# A minibinder against an EndoU-like nuclease domain

An arginine projecting from one of the target's helices meets two different helices of the starting binder. It belongs to an arginine-rich site on the Phage-Barnase-EndoU-ColicinE5/D-RelE like nuclease 2 domain-containing protein, which the 79-residue binder engages mainly through its fifth helix. All structures and effects here are computed rather than measured, each outcome coming from a comparison of predicted interfaces.

Target: MIALSRNGITIRLPDERWEHIVERHTILADKQQFVLDTLSKPDRILAGNEGALMALRELEPDRWLVVVYREENEDGFVITAFPTRRINSLNRRQQLWP

Starting binder: MSERERLLDLVKVQFAKENPKLLRKKGPEELAGIYREYKIKDPKLAKIVKKMSEDEIFDLAVNAQIYFDLQEARKEMAQ

Structure prediction before any mutation:
Amino acid sequence: MIALSRNGITIRLPDERWEHIVERHTILADKQQFVLDTLSKPDRILAGNEGALMALRELEPDRWLVVVYREENEDGFVITAFPTRRINSLNRRQQLWP
Amino acid sequence: MSERERLLDLVKVQFAKENPKLLRKKGPEELAGIYREYKIKDPKLAKIVKKMSEDEIFDLAVNAQIYFDLQEARKEMAQ
């Protein structure tokens, strides 16, 4: 699976990585397209550690999907994804976009 | 990098080395609860973590998850 990031970089989501995400977060099992849409059409992008980027998109009121990914040269990959209601924790991170 | 930031990075790395099964299985919300109970041997680090708010602990848990999952994702890509 792939999506284009906001920077126009191809971001890969391999099947093995997707399986791990769903095992950890079963509510995402039917939301694969929403994960890809979060990469291409995020509400915000925050800085992560380890050079990672965090694309955020609201899943439902007061619940956000966070897709953590890395961009390298001409491509990238998903590191992880998780839902959260703890937006206040994330708001302390550097916002990279918009 | 501040000394606080360096020390928190060491907590992230130490936790990941000691608890790979938890990091593989648990999301950041569950890991944040585990971090509160995690007995840090270095007294300077333990003092820093003890003073953290719930939001700060969640943030540390997210960083630990990213650190661990990056290593796992890179192994998957290399195969």

Each mutant is made from, and compared with, the best design so far. Residues belong to the binder unless assigned to the target.

## R24->T + F58->Y

This pair leaves predicted binding about the same and is not kept. On helix 5, Y58 retains the phenylalanine's contacts with target R86 and S89, reaches target L90 and hydrogen-bonds to target T84. Binder position 24 makes a backbone hydrogen bond with target R24, which threonine preserves.

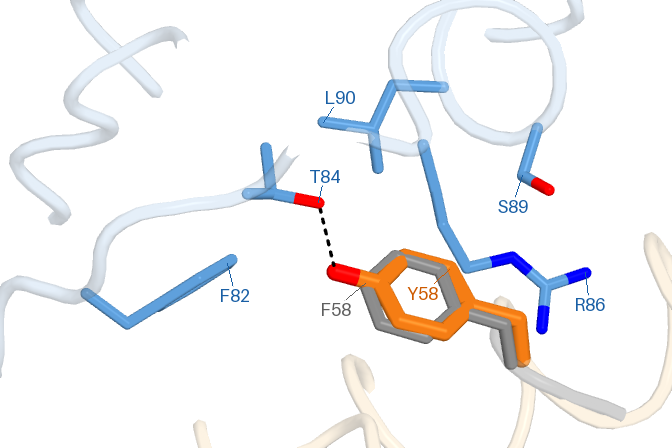
F58->Y near target T84, R86, S89 and L90, with the old side chain gray, the new orange and target residues blue. Only one of the repeated predictions is pictured each time, with dashes for its possible hydrogen bonds; only those that persist from model to model count as bonds in the text.

## P28->L + E29->Q + D69->E

These mutations make little predicted difference, so the starting design stands. The longer E69 keeps the salt bridges to target R17 and R24, exchanging target I79 for H20. On helix 3, L28 still rests on target F82, while Q29 loses a hydrogen bond to target T84.

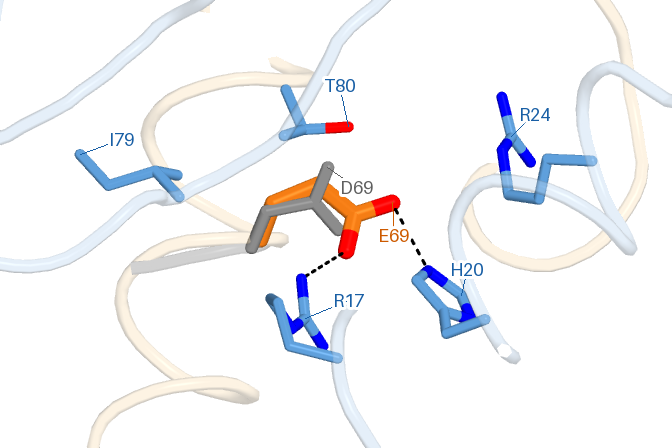
D69->E among target R17, H20, R24 and T80.

## L7->A + I48->A + F58->Y

Expected binding is essentially unchanged, and the mutant is set aside. Positions 7 and 48 have no lasting target contact before or after. Y58 again reaches target T84 and L90, while D55 loses its salt bridge to target R92.

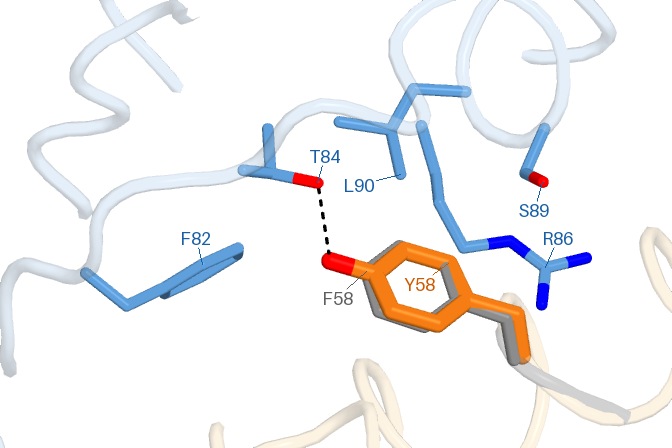
F58->Y beside target T84, R86 and L90.

## Q65->Y + L70->F + M77->W

This mutant is a poorer predicted binder and is dropped. Y65 gains hydrogen bonds to target R24 and H25, while F70 trades target E50 for R70, and W77 leaves target R12 for target E72 and F77. Nearby E76 loses contacts with target E16 and H20, suggesting that three added aromatic side chains shift helix 5.

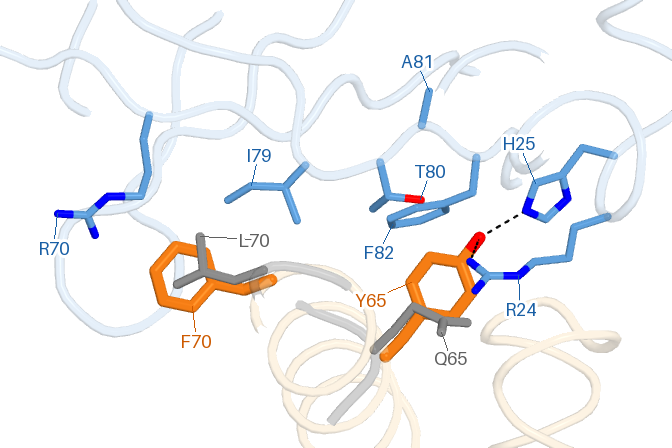
L70->F and Q65->Y with target R24, H25, R70 and I79.

## F58->Y + D59->N

The pair is predicted to improve binding and is carried forward. Y58 makes its familiar contacts. Neutral N59 replaces a salt bridge to target R93 with a hydrogen bond, touches target R92 and bonds to the backbone of target S89. An amide can donate hydrogen bonds where aspartate cannot, which may matter here, although neither mutation is tested alone.

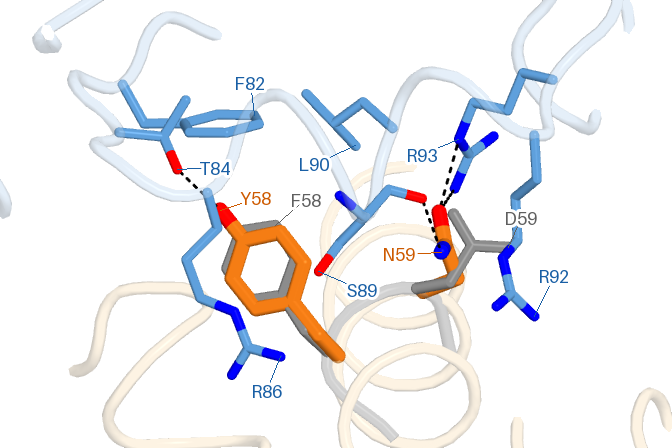
F58->Y and D59->N facing target T84, S89, R92 and R93.

## K25->R + K26->Y + E54->D

This combination is a better predicted binder and becomes the best design so far. Positions 25 and 26 still only graze target R24, and D54 retains a backbone hydrogen bond with target R86. Farther away, I66 gains target E50 and R74 gains target F77, but the mutated residues' own contacts do not explain the improvement.

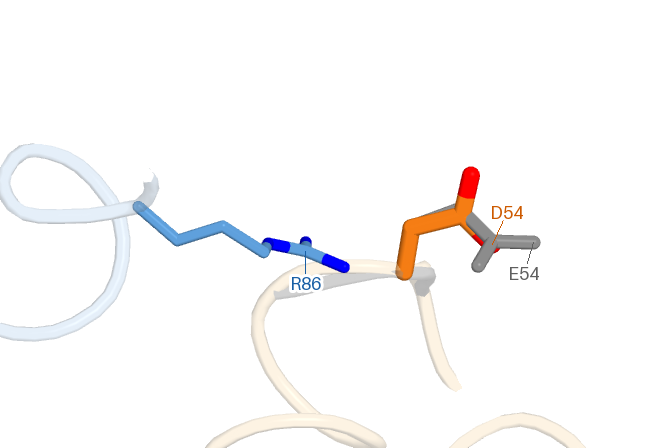
E54->D next to target R86.

## P28->M + I66->F + M77->Y

These mutations are expected to hurt greatly and are discarded. M28 stays on target F82, F66 adds target A52 and I79, and Y77 bonds to the backbone of target R12 and V78. However, K12 loses its salt bridge to target E50, and V62 leaves target F82. The extra bulk may gain local contacts at the expense of overall fit.

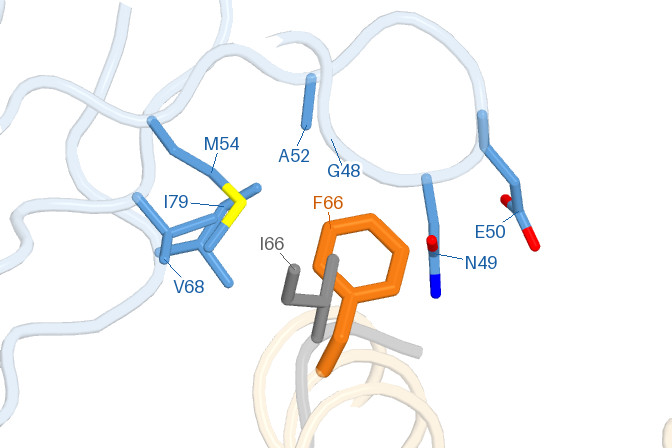
I66->F against target N49, E50, A52, V68 and I79.

## R25->Q + P28->Y + E76->Q

The result is a much poorer predicted binder, which is not retained. Q76 reduces a salt bridge with target R17 to a hydrogen bond, Q25 drifts from the target, and Y28 sets a larger ring on target F82. Lost charge pairing, crowding or both could be responsible.

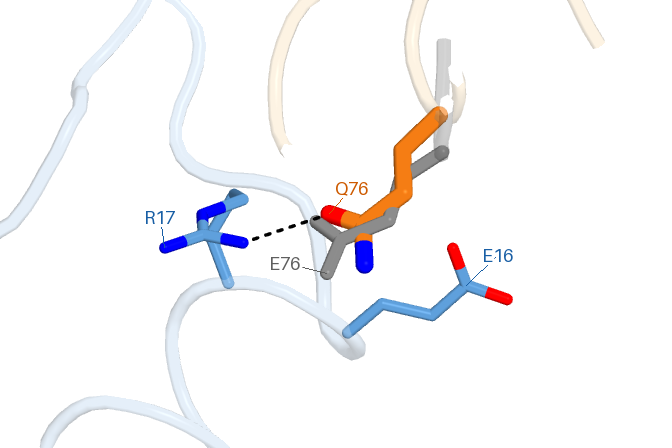
E76->Q beside target E16 and R17.

## Y26->W + I66->Y

This pair is predicted to impair binding and is rejected. W26 remains peripheral. Y66 hydrogen-bonds to target R70 and the backbone of target N49, but N63 loses its backbone bond with that asparagine, and K12 again parts from target E50. A ring seems to fit less easily here than isoleucine.

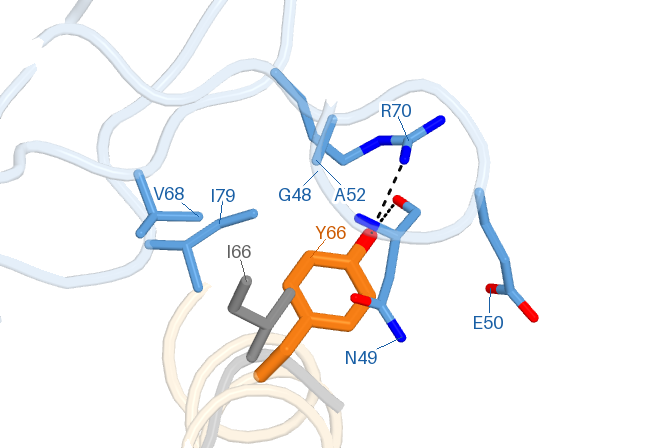
I66->Y among target N49, A52, V68 and R70.

## R25->K + A46->R + I48->L

Together these are expected to help, and all are carried forward. The restored K25 only skims target R24, and positions 46 and 48, on helix 4, still make no persistent target contact. Elsewhere, E76 regains its bond to target H20 and M77 reaches target P14, while E29 loses a salt bridge to target R86. The benefit may be indirect.

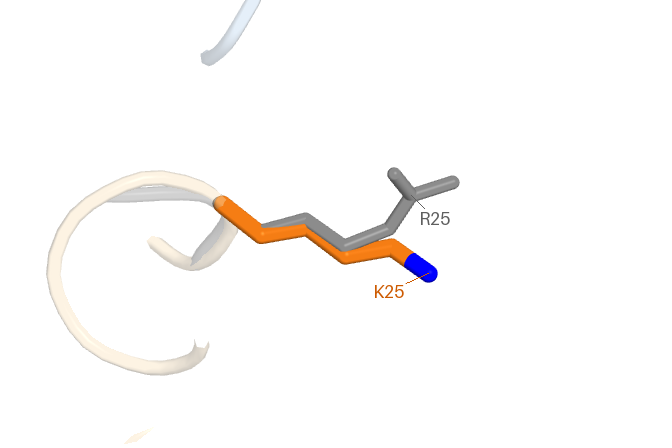
R25->K, with no target residue near enough to draw.

## E29->W + N59->Q + I66->F

This set is predicted to impair binding severely and is abandoned. W29 settles against target R86, but the longer Q59 loses the hydrogen bonds to target S89 and R93. F66 again reaches target A52 and I79 as K12 loses target E50. Either helix 5 mutation could account for the decline.

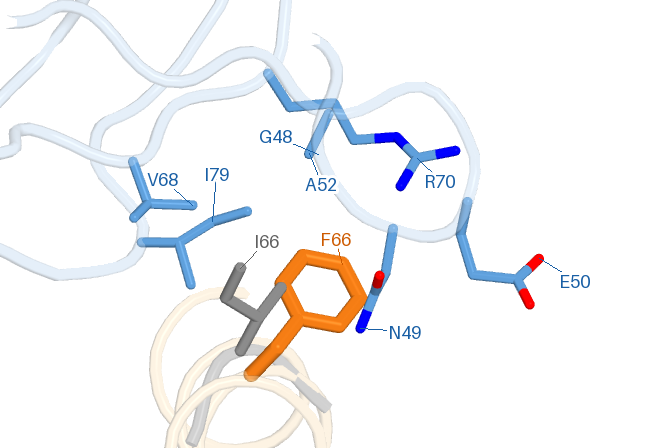
I66->F near target N49, E50, A52 and I79.

## K25->Q + D69->Y + A73->Y

These changes are expected to hurt and are not adopted. Y69 gives up aspartate's salt bridge to target R24 and hydrogen bond to target T80, bonding to target H20 instead. New hydrogen bonds from Y73 to target R17 and I79, and a backbone bond between Q25 and target R24, apparently do not compensate.

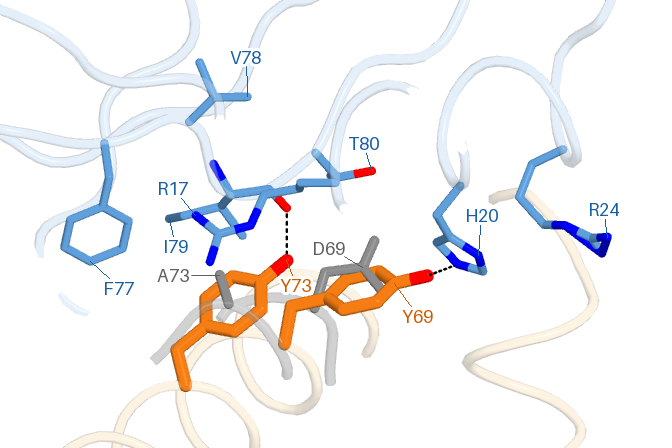
D69->Y and A73->Y with target R17, H20, R24 and I79.

## K12->Y + P28->Y + D69->F

This is a far poorer predicted binder, so the best design so far stands. F69 lies against target H20, R24 and T80 without offering these polar side chains a hydrogen-bonding group. Y12 replaces the salt bridge to target E50 with hydrogen bonds to target N49 and E50, and Y28 stays on target F82. Losing both charge pairs plausibly contributes, as may the added bulk.

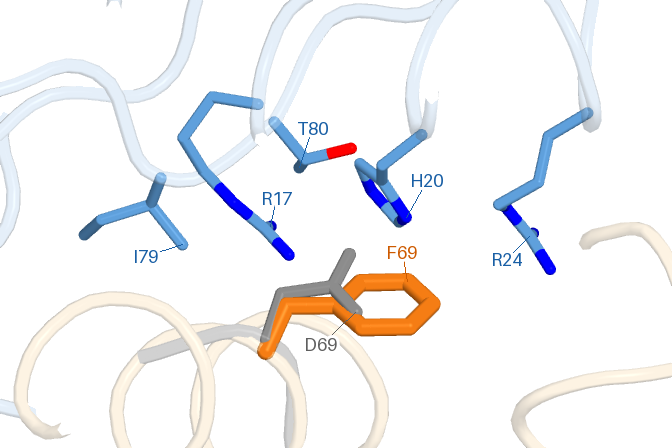
D69->F among target H20, R24 and T80.

## G27->Y + D69->G + M77->I

The combination is expected to hurt substantially and is dropped. G69 makes a backbone bond with target R17 but has no side chain for target R24, I79 or T80. I77 keeps target F77 while losing target R12 and P14, and Y27, in a loop, reaches target H25 and P83. Thinner packing along helix 5 may outweigh that gain.

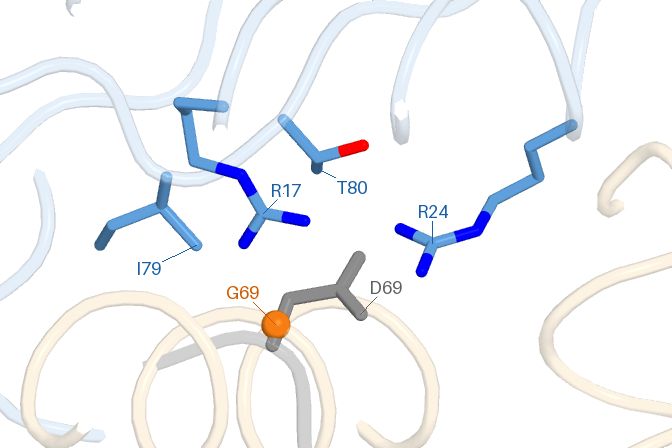
D69->G near target R17, R24, I79 and T80.

## R24->K + L70->I

Predicted binding holds about level, and the pair is not kept. K24 preserves the backbone bond with target R24. I70 loses target F77 but still touches target E50 and I79, suggesting that either aliphatic shape serves.

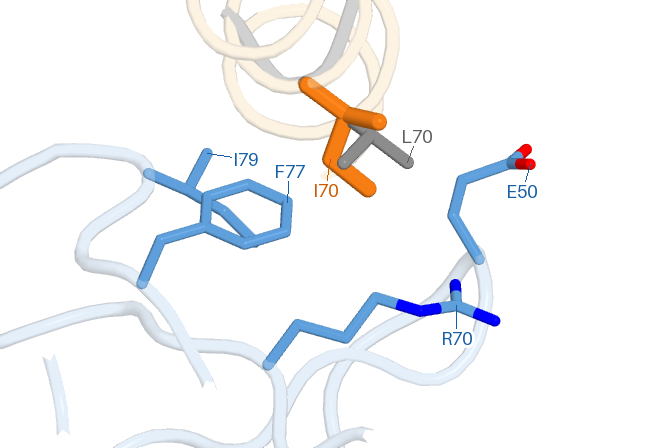
L70->I beside target E50, F77 and I79.

## N59->W + Q65->E

These mutations are predicted to impair binding sharply and are rejected. E65 forms a salt bridge with target R24, while W59 spreads over target F82, T84, R86, S89 and L90, losing asparagine's hydrogen bonds. P28 leaves target F82 and D54 loses its bond with target R86, as though the indole displaces its neighbours.

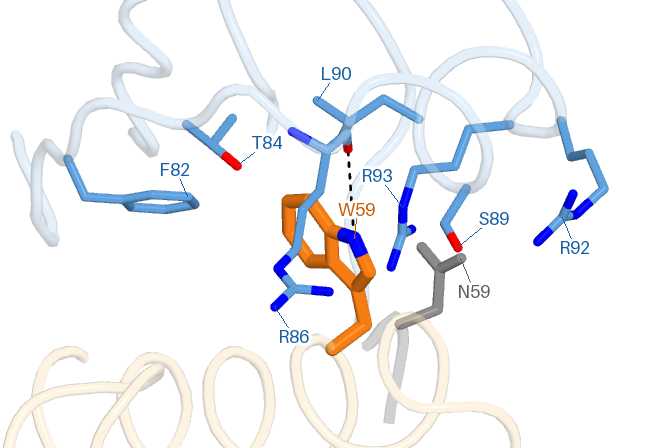
N59->W against target F82, T84, R86, S89 and L90.

## R24->T + Y67->S

This mutant is a comparable predicted binder and is passed over. T24 again keeps the backbone bond. Where tyrosine leans on target E50, S67 hydrogen-bonds to target N49 and E50, perhaps an even exchange.

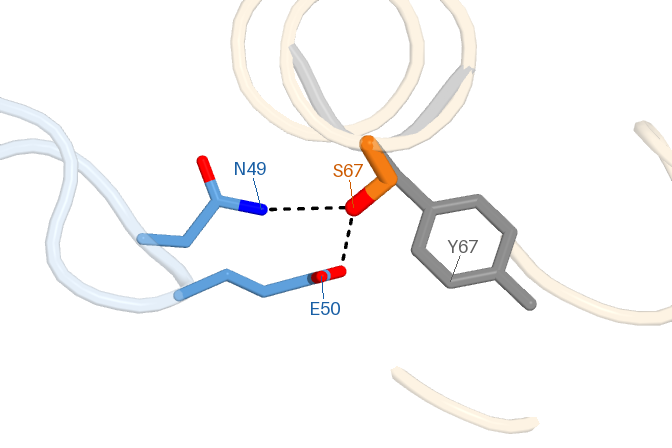
Y67->S beside target N49 and E50.

## Y26->K + Y67->E + D69->S

Expected binding hardly moves, and these mutations are not retained. S69 hydrogen-bonds to target R24 and still touches target I79 and T80, so charge may be dispensable there. K26 stays peripheral. E67 approaches the like-charged target E50 and K12 loses its salt bridge, suggesting that this loss alone does not explain earlier declines.

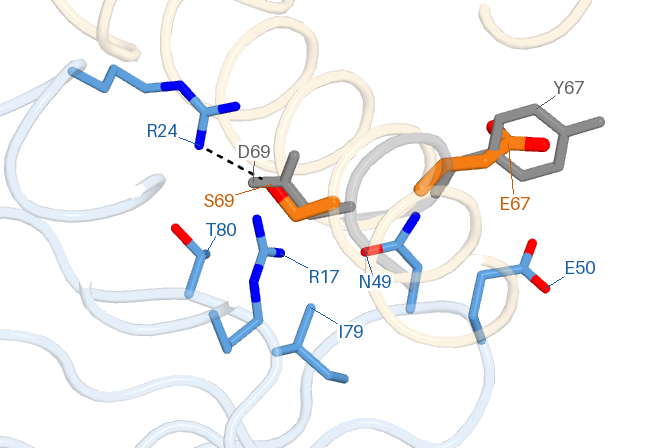
D69->S and Y67->E with target R24, E50, I79 and T80.

## E56->W + N59->D + E72->Q

This mutant is a much poorer predicted binder and is discarded. D59 recovers the salt bridge to target R93 but loses the bond to target S89's backbone. W56 leans on target R92, and Q72 still only brushes target R17. The result fits a preference for asparagine at 59 without isolating it.

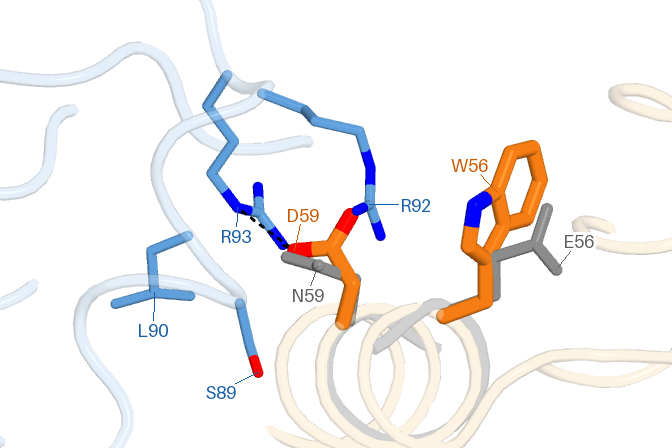
N59->D and E56->W near target S89, R92 and R93.

## The resulting design

The best design overall, a far better predicted binder than the start, carries K26->Y + A46->R + I48->L + E54->D + F58->Y + D59->N.

Final binder: MSERERLLDLVKVQFAKENPKLLRKYGPEELAGIYREYKIKDPKLRKLVKKMSDDEIYNLAVNAQIYFDLQEARKEMAQ

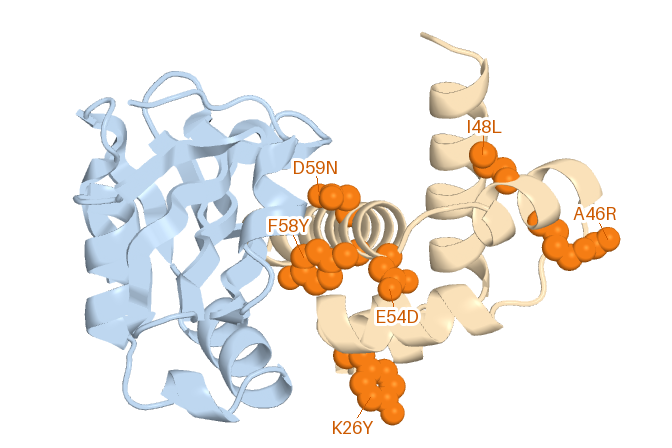
The final complex, with the target pale blue, the binder pale orange and mutated side chains as orange spheres.

The predictions favor an interface carried by helix 5. At one end, D55 pairs with target R86, Y58 bonds to target T84, and a short amide at 59 links target S89 and R93. In the middle, they favor aliphatic side chains at 62, 66 and 70 against target F82, V68 and I79, with an acid or serine at 69 facing target R24. At the far end, E76 pairs with target R17 and M77 covers target R12, P14 and F77. Binder positions 24 and 67 appear tolerant.

The predictions disfavor rings at 66 or 69, glycine at 69, methionine or tyrosine at 28, and replacement of N59, although each is seen only alongside other mutations. Bulk that adds local contacts often comes with poorer predicted binding.